# Reading side-chain edits in a minibinder against a ThiS family protein

The target is a ThiS family protein from Pseudomonadota, or possibly one domain of it: MCSDQAADTVAAGQETIRLQIKLFASLHVYLPAGAERNEVTAEYPAGITPNALLAELGVPREMAHLVLRNGVYIKPGERDQPVLVDGDAFAVWPPVAGG

The starting minibinder has 89 residues: QHLSLRELLQKIVDMVIKLVKGGEVEKAIEELVKKTKKLLKKASPKDRKKVKEFAAYTRTMLNSLKEGEISSDEFIKILKGAIIVYLEQ

The target site combines strand residues, including Phe24, His65, Leu66, Leu68 and Trp93, with loop residues such as Ala25, Asn70 through Tyr73, Pro94 and Val96. His28 contributes from a helix.

All structures here are models, and every effect on binding is computed from them rather than measured. Each mutant is compared with the parent, meaning the best design so far. The first parent is the starting design, which cannot be placed on the target with confidence.

## 1. K77R

Binder Lys77, in helix 4, has no contacts we can assign, since the parent's placement is uncertain. K77R renders the binder neither more nor less potent in predicted binding. Arginine keeps the positive charge and offers more hydrogen-bond donors, but the pose remains unresolved and the parent stays.

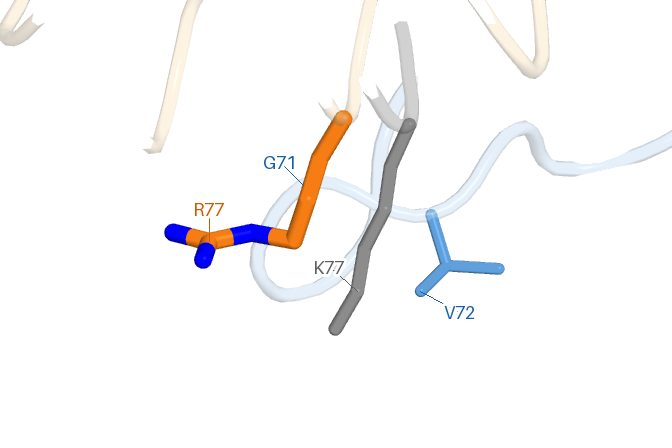
K77R near target Gly71 and Val72, with the old side chain in gray, the new one in orange and target residues in blue. Each close-up shows one of several predicted models, with close polar atoms joined by dashes; a bond that most other predictions lack is treated as absent in the text.

## 2. V85F

Binder Val85 lies later in helix 4, also without known partners. Carrying V85F, the binder is expected to attach about as firmly as the parent. A large aromatic ring adds nonpolar surface without producing a dependable pose, and the edit is dropped.

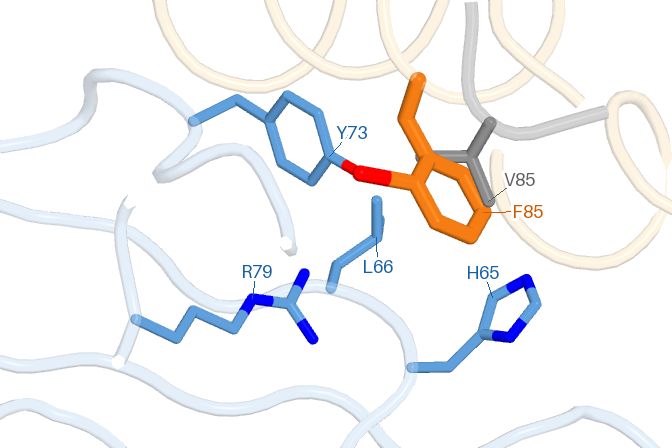
V85F with target His65, Leu66, Tyr73 and Arg79.

## 3. E53K

This edit reverses the charge of binder Glu53 in helix 3, whose contacts are undefined. When you put E53K into the binder, predicted affinity holds. The mutant's placement is uncertain too, so there is no contact to interpret. Glutamate stays.

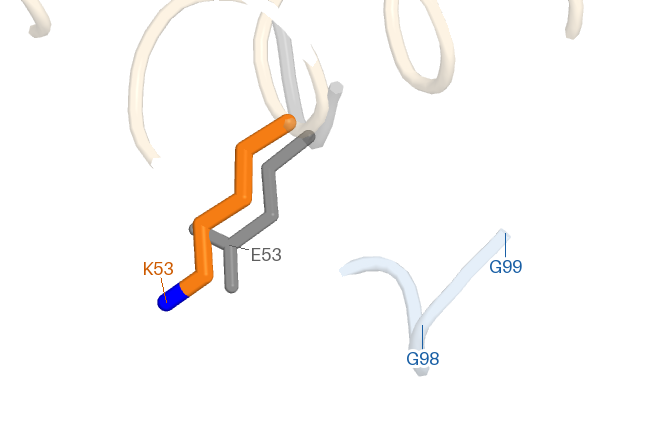
E53K with target Gly98 and Gly99.

## 4. E67W

Binder Glu67 sits at the end of helix 3 with no established target partner. E67W yields a binder computed to be roughly equivalent to the parent. Even the largest aromatic side chain fails to settle the pose from this position, and it is not kept.

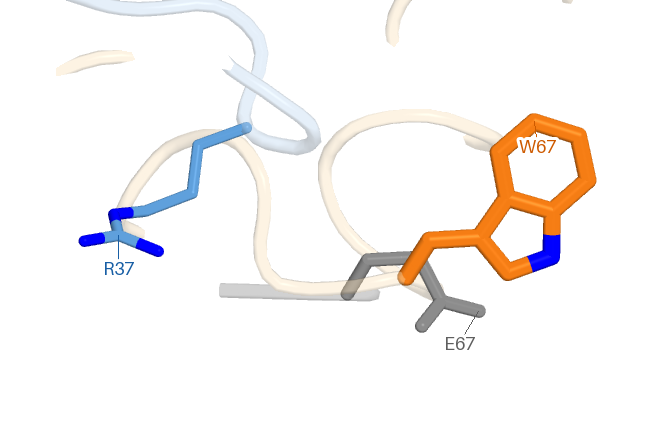
E67W with target Arg37.

## 5. E67H

The same binder glutamate now becomes histidine, a smaller and more polar ring than tryptophan. The binder carrying E67H matches the parent in modelled binding. Histidine can donate or accept hydrogen bonds, but no reliable interface emerges, so the parent is unchanged.

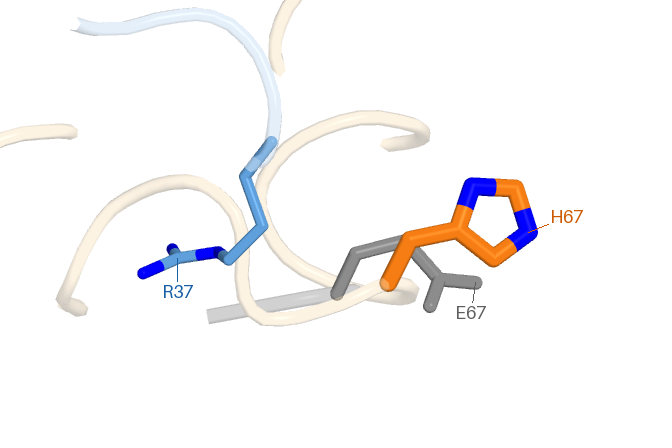
E67H with target Arg37.

## 6. E67V

Here binder Glu67 gives way to a short, branched, nonpolar side chain. E67V is a neutral change for predicted binding and is set aside. The pose is still in doubt. With such different residues ranking alike, position 67 is probably not what limits this parent.

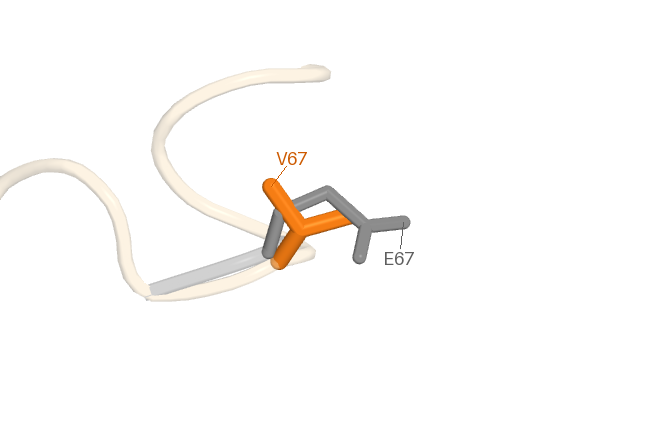
E67V, with the parent laid onto the mutant's pose and no target residue close enough to draw.

## 7. K77S

This edit shortens binder Lys77, still without assigned contacts, and removes its charge. K77S leaves the binder's predicted potency about where it was. Neither design has a trustworthy pose, so the tie says little about what lysine would do in a formed interface. Lysine stays.

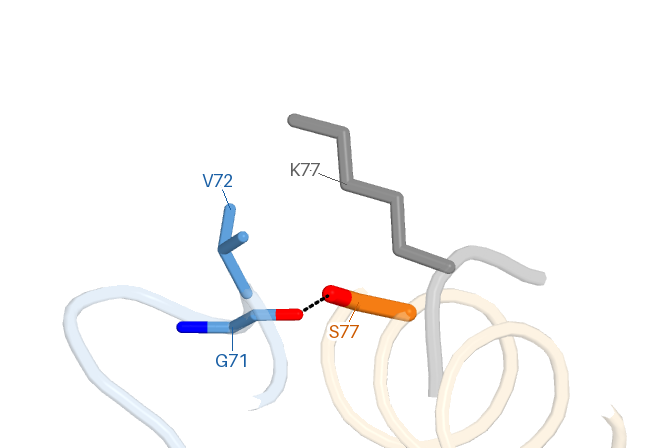
K77S with target Gly71 and Val72.

## 8. M61L

Binder Met61 is in helix 3, and its partners in the parent are unknown. Carrying M61L, the binder is predicted to attach less firmly, so methionine is retained. Branched leucine may fit less easily than flexible methionine, but the mutant also lacks a reliable pose, and no contacts explain the drop.

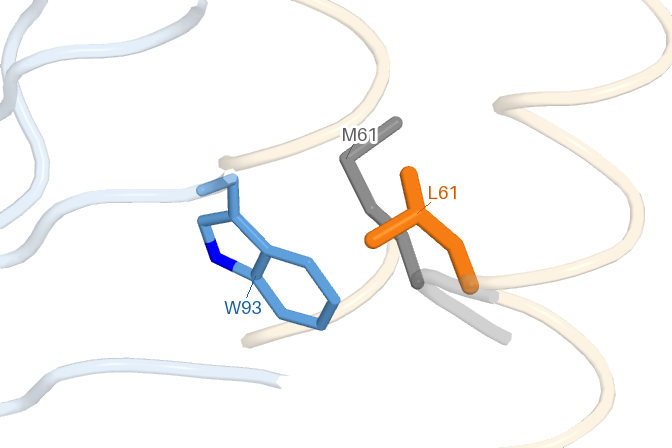
M61L with target Trp93.

## 9. T60M

Next door in helix 3 is binder Thr60, likewise without defined contacts. When you put T60M into the binder, predicted affinity rises sharply, and this mutant becomes the parent.

There is now a credible pose, with Met60 resting against target Ala25, Trp93 and Pro94. A long, flexible, nonpolar side chain probably reaches a hydrophobic patch that short, polar threonine cannot cover. Methionine also suits a helix better, which may contribute.

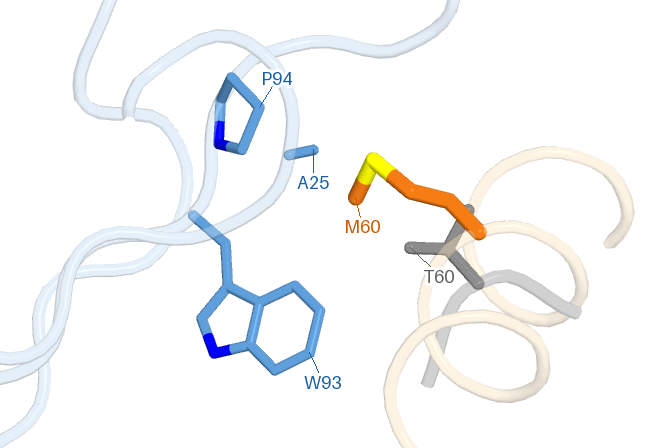
T60M with target Ala25, Trp93 and Pro94.

## 10. S64A

Binder Ser64, one turn further along helix 3, lies against target Trp93. S64A yields a binder modelled as equivalent to the parent and is not carried forward.

Ala64 touches both Phe24 and Trp93 of the target, while binder Tyr57 loses its hydrogen bond to the Trp93 backbone. These changes may offset each other, or both may matter little. Either small residue seems acceptable here.

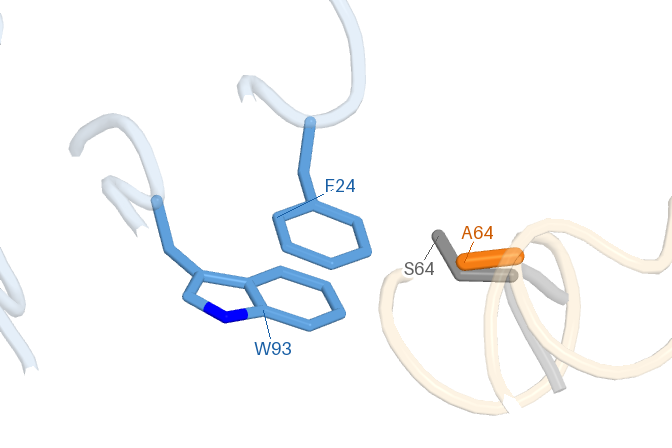
S64A with target Phe24 and Trp93.

## 11. Y86L

Binder Tyr86, in helix 4, forms a hydrogen bond with target His65. The binder carrying Y86L falls far short of the parent in predicted binding, so tyrosine stays.

Leu86 makes no consistent target contact. Other interactions disappear too: binder Tyr57 and Glu69 lose their hydrogen bonds to the target's Trp93 backbone and His28, respectively, and binder Ile70 comes away from Trp93. Leucine has neither tyrosine's reach nor its hydroxyl, and the scattered losses suggest that Tyr86 helps hold the whole binder in position.

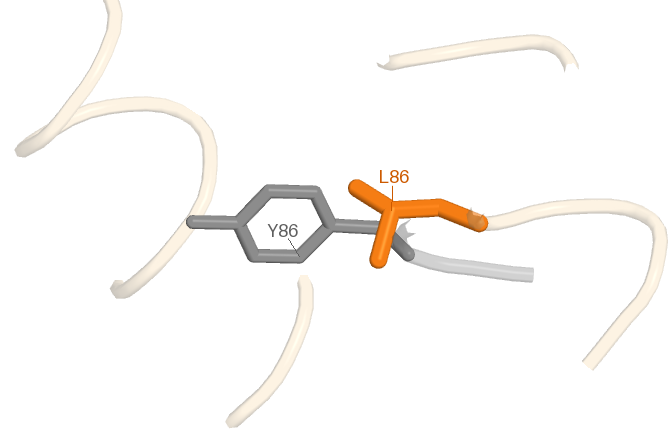
Y86L, with the parent superimposed on the mutant's pose and no target residue within drawing range.

## 12. Y57F

Binder Tyr57, in helix 3, contacts target His65, Leu66, Trp93, Pro94 and Val96 and hydrogen-bonds to the backbone of Trp93 and Pro94. Y57F, which removes its hydroxyl, is an improvement for predicted binding and joins T60M in the parent.

Phe57 keeps the packing against His65, Leu66 and Trp93 without those hydrogen bonds. Elsewhere, binder Glu53 gains contact with target Gly98, and binder Ser64 with target Phe24. A buried hydroxyl must give up its bonds to water, and its new bonds may not repay that cost. The plain ring may also let the helix sit more comfortably.

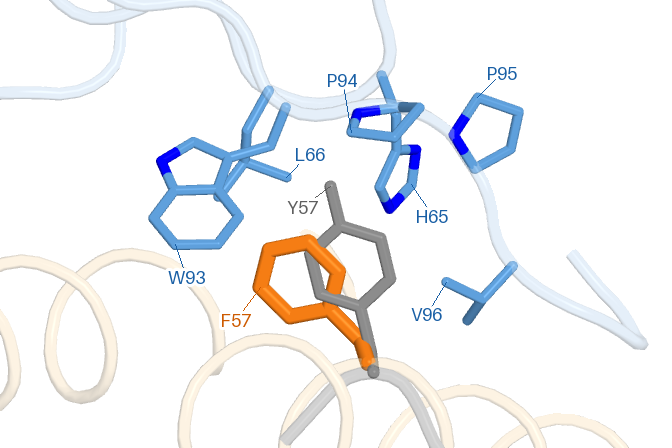
Y57F with target His65, Leu66 and Trp93 through Val96.

## 13. E53Q

Binder Glu53 now lies against target Gly98, and glutamine removes its charge while keeping a similar shape. E53Q renders the binder neither more nor less potent in the prediction. Gln53 only grazes target Val96, suggesting that neither the charge nor the Gly98 contact is worth much. The parent stays.

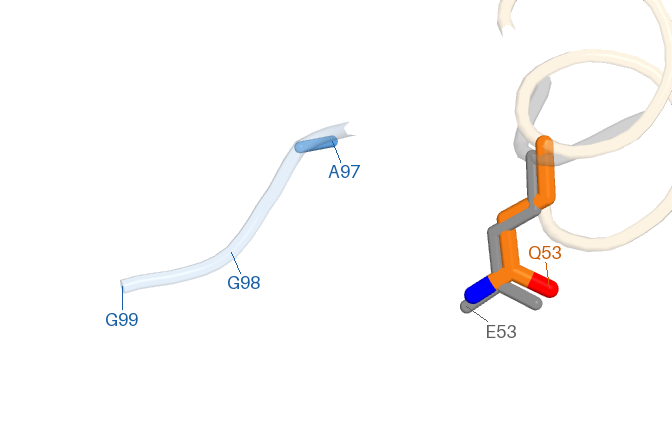
E53Q with target Ala97, Gly98 and Gly99.

## 14. K77A

In this parent, binder Lys77 hydrogen-bonds to the backbone of target Asn70 and lies along Gly71. Carrying K77A, the binder is expected to attach much less firmly, and the edit is rejected.

Ala77 has no lasting contact with the target, probably because it is too short to reach the loop and lacks a side-chain donor. K77S also shortened this residue and was neutral, but that parent had no settled pose, so there may have been no interaction to lose.

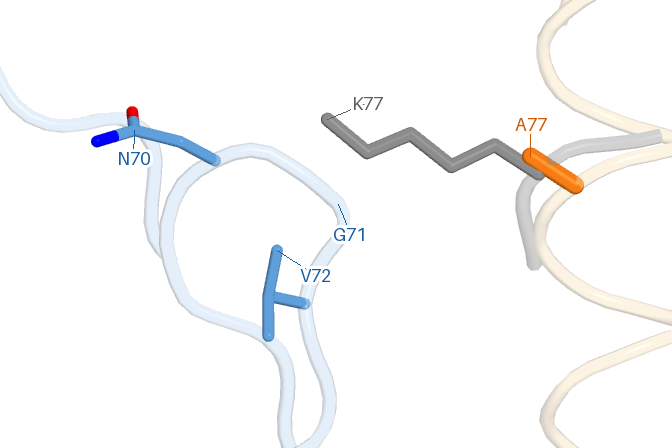
K77A with target Asn70, Gly71 and Val72.

## 15. I78A

Binder Ile78, in helix 4, presses against target Leu68. When you put I78A into the binder, computed affinity rises, and the edit is carried forward with T60M and Y57F.

Ala78 merely brushes target Leu66, Leu68, Gly71 and Trp93. Further along the helix, however, binder Ile84 now meets target Tyr73, and binder Val85 meets target His65. Contacts from binder Glu53 to target Gly98 and from binder Glu69 to target Phe24 are lost. Bulky isoleucine may have been propping helix 4 away from the surface, and alanine's preference for helices could also help.

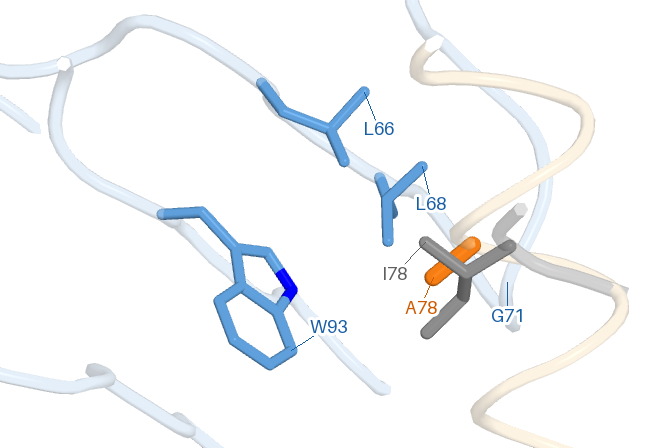
I78A with target Leu66, Leu68, Gly71 and Trp93.

## 16. F57V

Binder Phe57 now nestles among target His65, Leu66, Trp93 and Val96. F57V yields a far looser binder in the prediction, so phenylalanine stays.

Val57 retains only the Val96 contact, and binder Val85 loses touch with target His65. Valine is hydrophobic, but it seems too short to fill the space that the ring occupies.

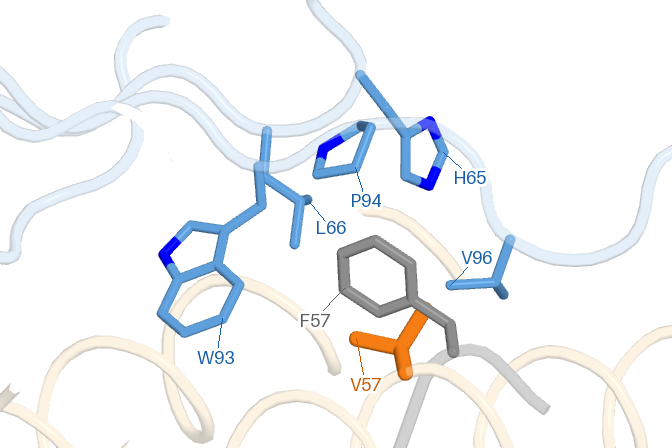
F57V with target His65, Leu66, Trp93, Pro94 and Val96.

## 17. E53K

The charge reversal returns, this time in a parent where binder Glu53 just skims target Val96 and Gly99. The binder carrying E53K matches the parent in predicted binding, and the edit is not kept.

Lys53 makes similarly faint contact with target Val96 and Gly98. Since both neutral and positive replacements tie with glutamate, this looks like a tolerant position at the rim.

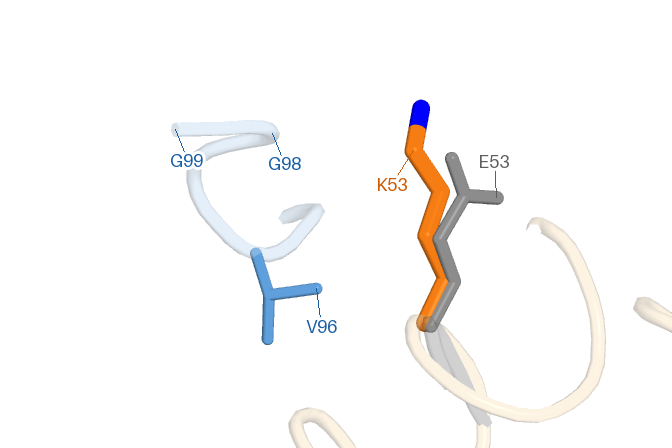
E53K with target Val96, Gly98 and Gly99.

## 18. F57P

Proline replaces binder Phe57, whose ring contacts target His65, Leu66, Trp93 and Val96. F57P is a major setback for predicted binding, and the parent stands.

The mutant can no longer be placed reliably on the target. Proline removes the aromatic surface and lacks the backbone NH needed for helical hydrogen bonding, so it may distort helix 3 as well.

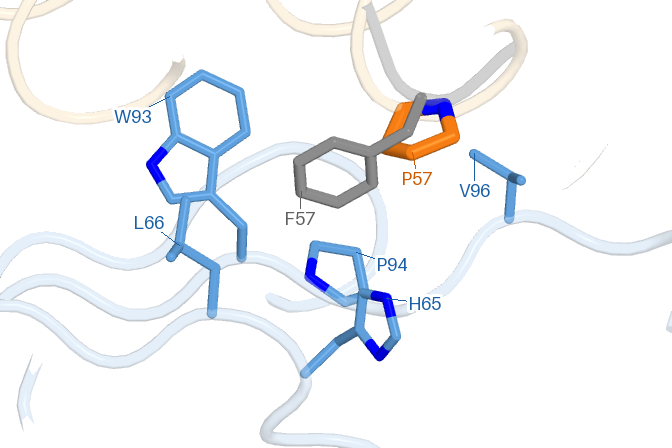
F57P, with the mutant laid onto the parent's pose beside target His65, Leu66, Trp93, Pro94 and Val96.

## The resulting design and what the target wants

The best design overall carries T60M, Y57F and I78A: QHLSLRELLQKIVDMVIKLVKGGEVEKAIEELVKKTKKLLKKASPKDRKKVKEFAAFTRMMLNSLKEGEISSDEFIKALKGAIIVYLEQ

It is predicted to bind far better than the start, and its interface is modelled with confidence.

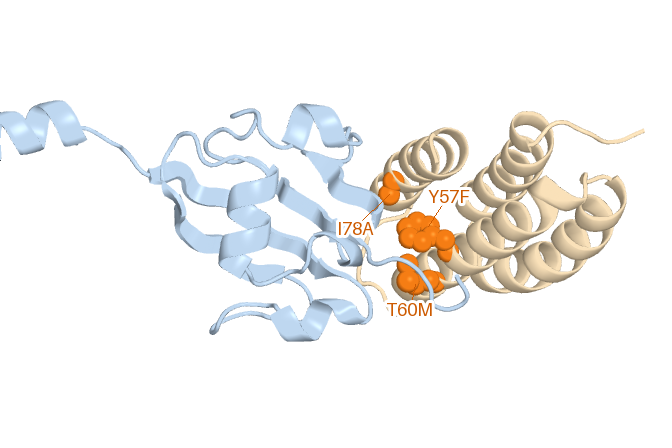
The whole final complex, with the target in pale blue, the binder in pale orange and side chains that differ from the start as orange spheres.

The predictions favor a nonpolar face on binder helix 3, centered on target Trp93. Position 57 does best with phenylalanine, which also reaches target His65, Leu66 and Val96. Position 60 favors a long hydrophobic side chain, with methionine covering target Ala25, Pro94 and Val96 in the final model. Binder Met61, a small residue at 64 and the loop residue Ile70 add to the packing around Trp93.

On helix 4, they favor long side chains with polar tips: Lys77 for the target's Asn70 backbone and Tyr86 for its His65. Alanine is preferred to isoleucine at 78, apparently allowing binder Ile84 and Val85 to settle against the target's Tyr73 and His65 region. The model also has a salt bridge from binder Glu74 to target Lys22, and hydrogen bonds from binder Glu69 and the Gly68 backbone to target His28 and Arg37, respectively, though no mutant tests these directly.

The predictions argue against losing the ring at 57, swapping Met61 for leucine, or putting shorter nonpolar residues at 77 and 86. Position 53 tolerates changes of charge. Position 67 also looks indifferent, but it was varied only before the binder had a reliable pose, and Lys77 shows how a tie at that stage can hide a residue that matters.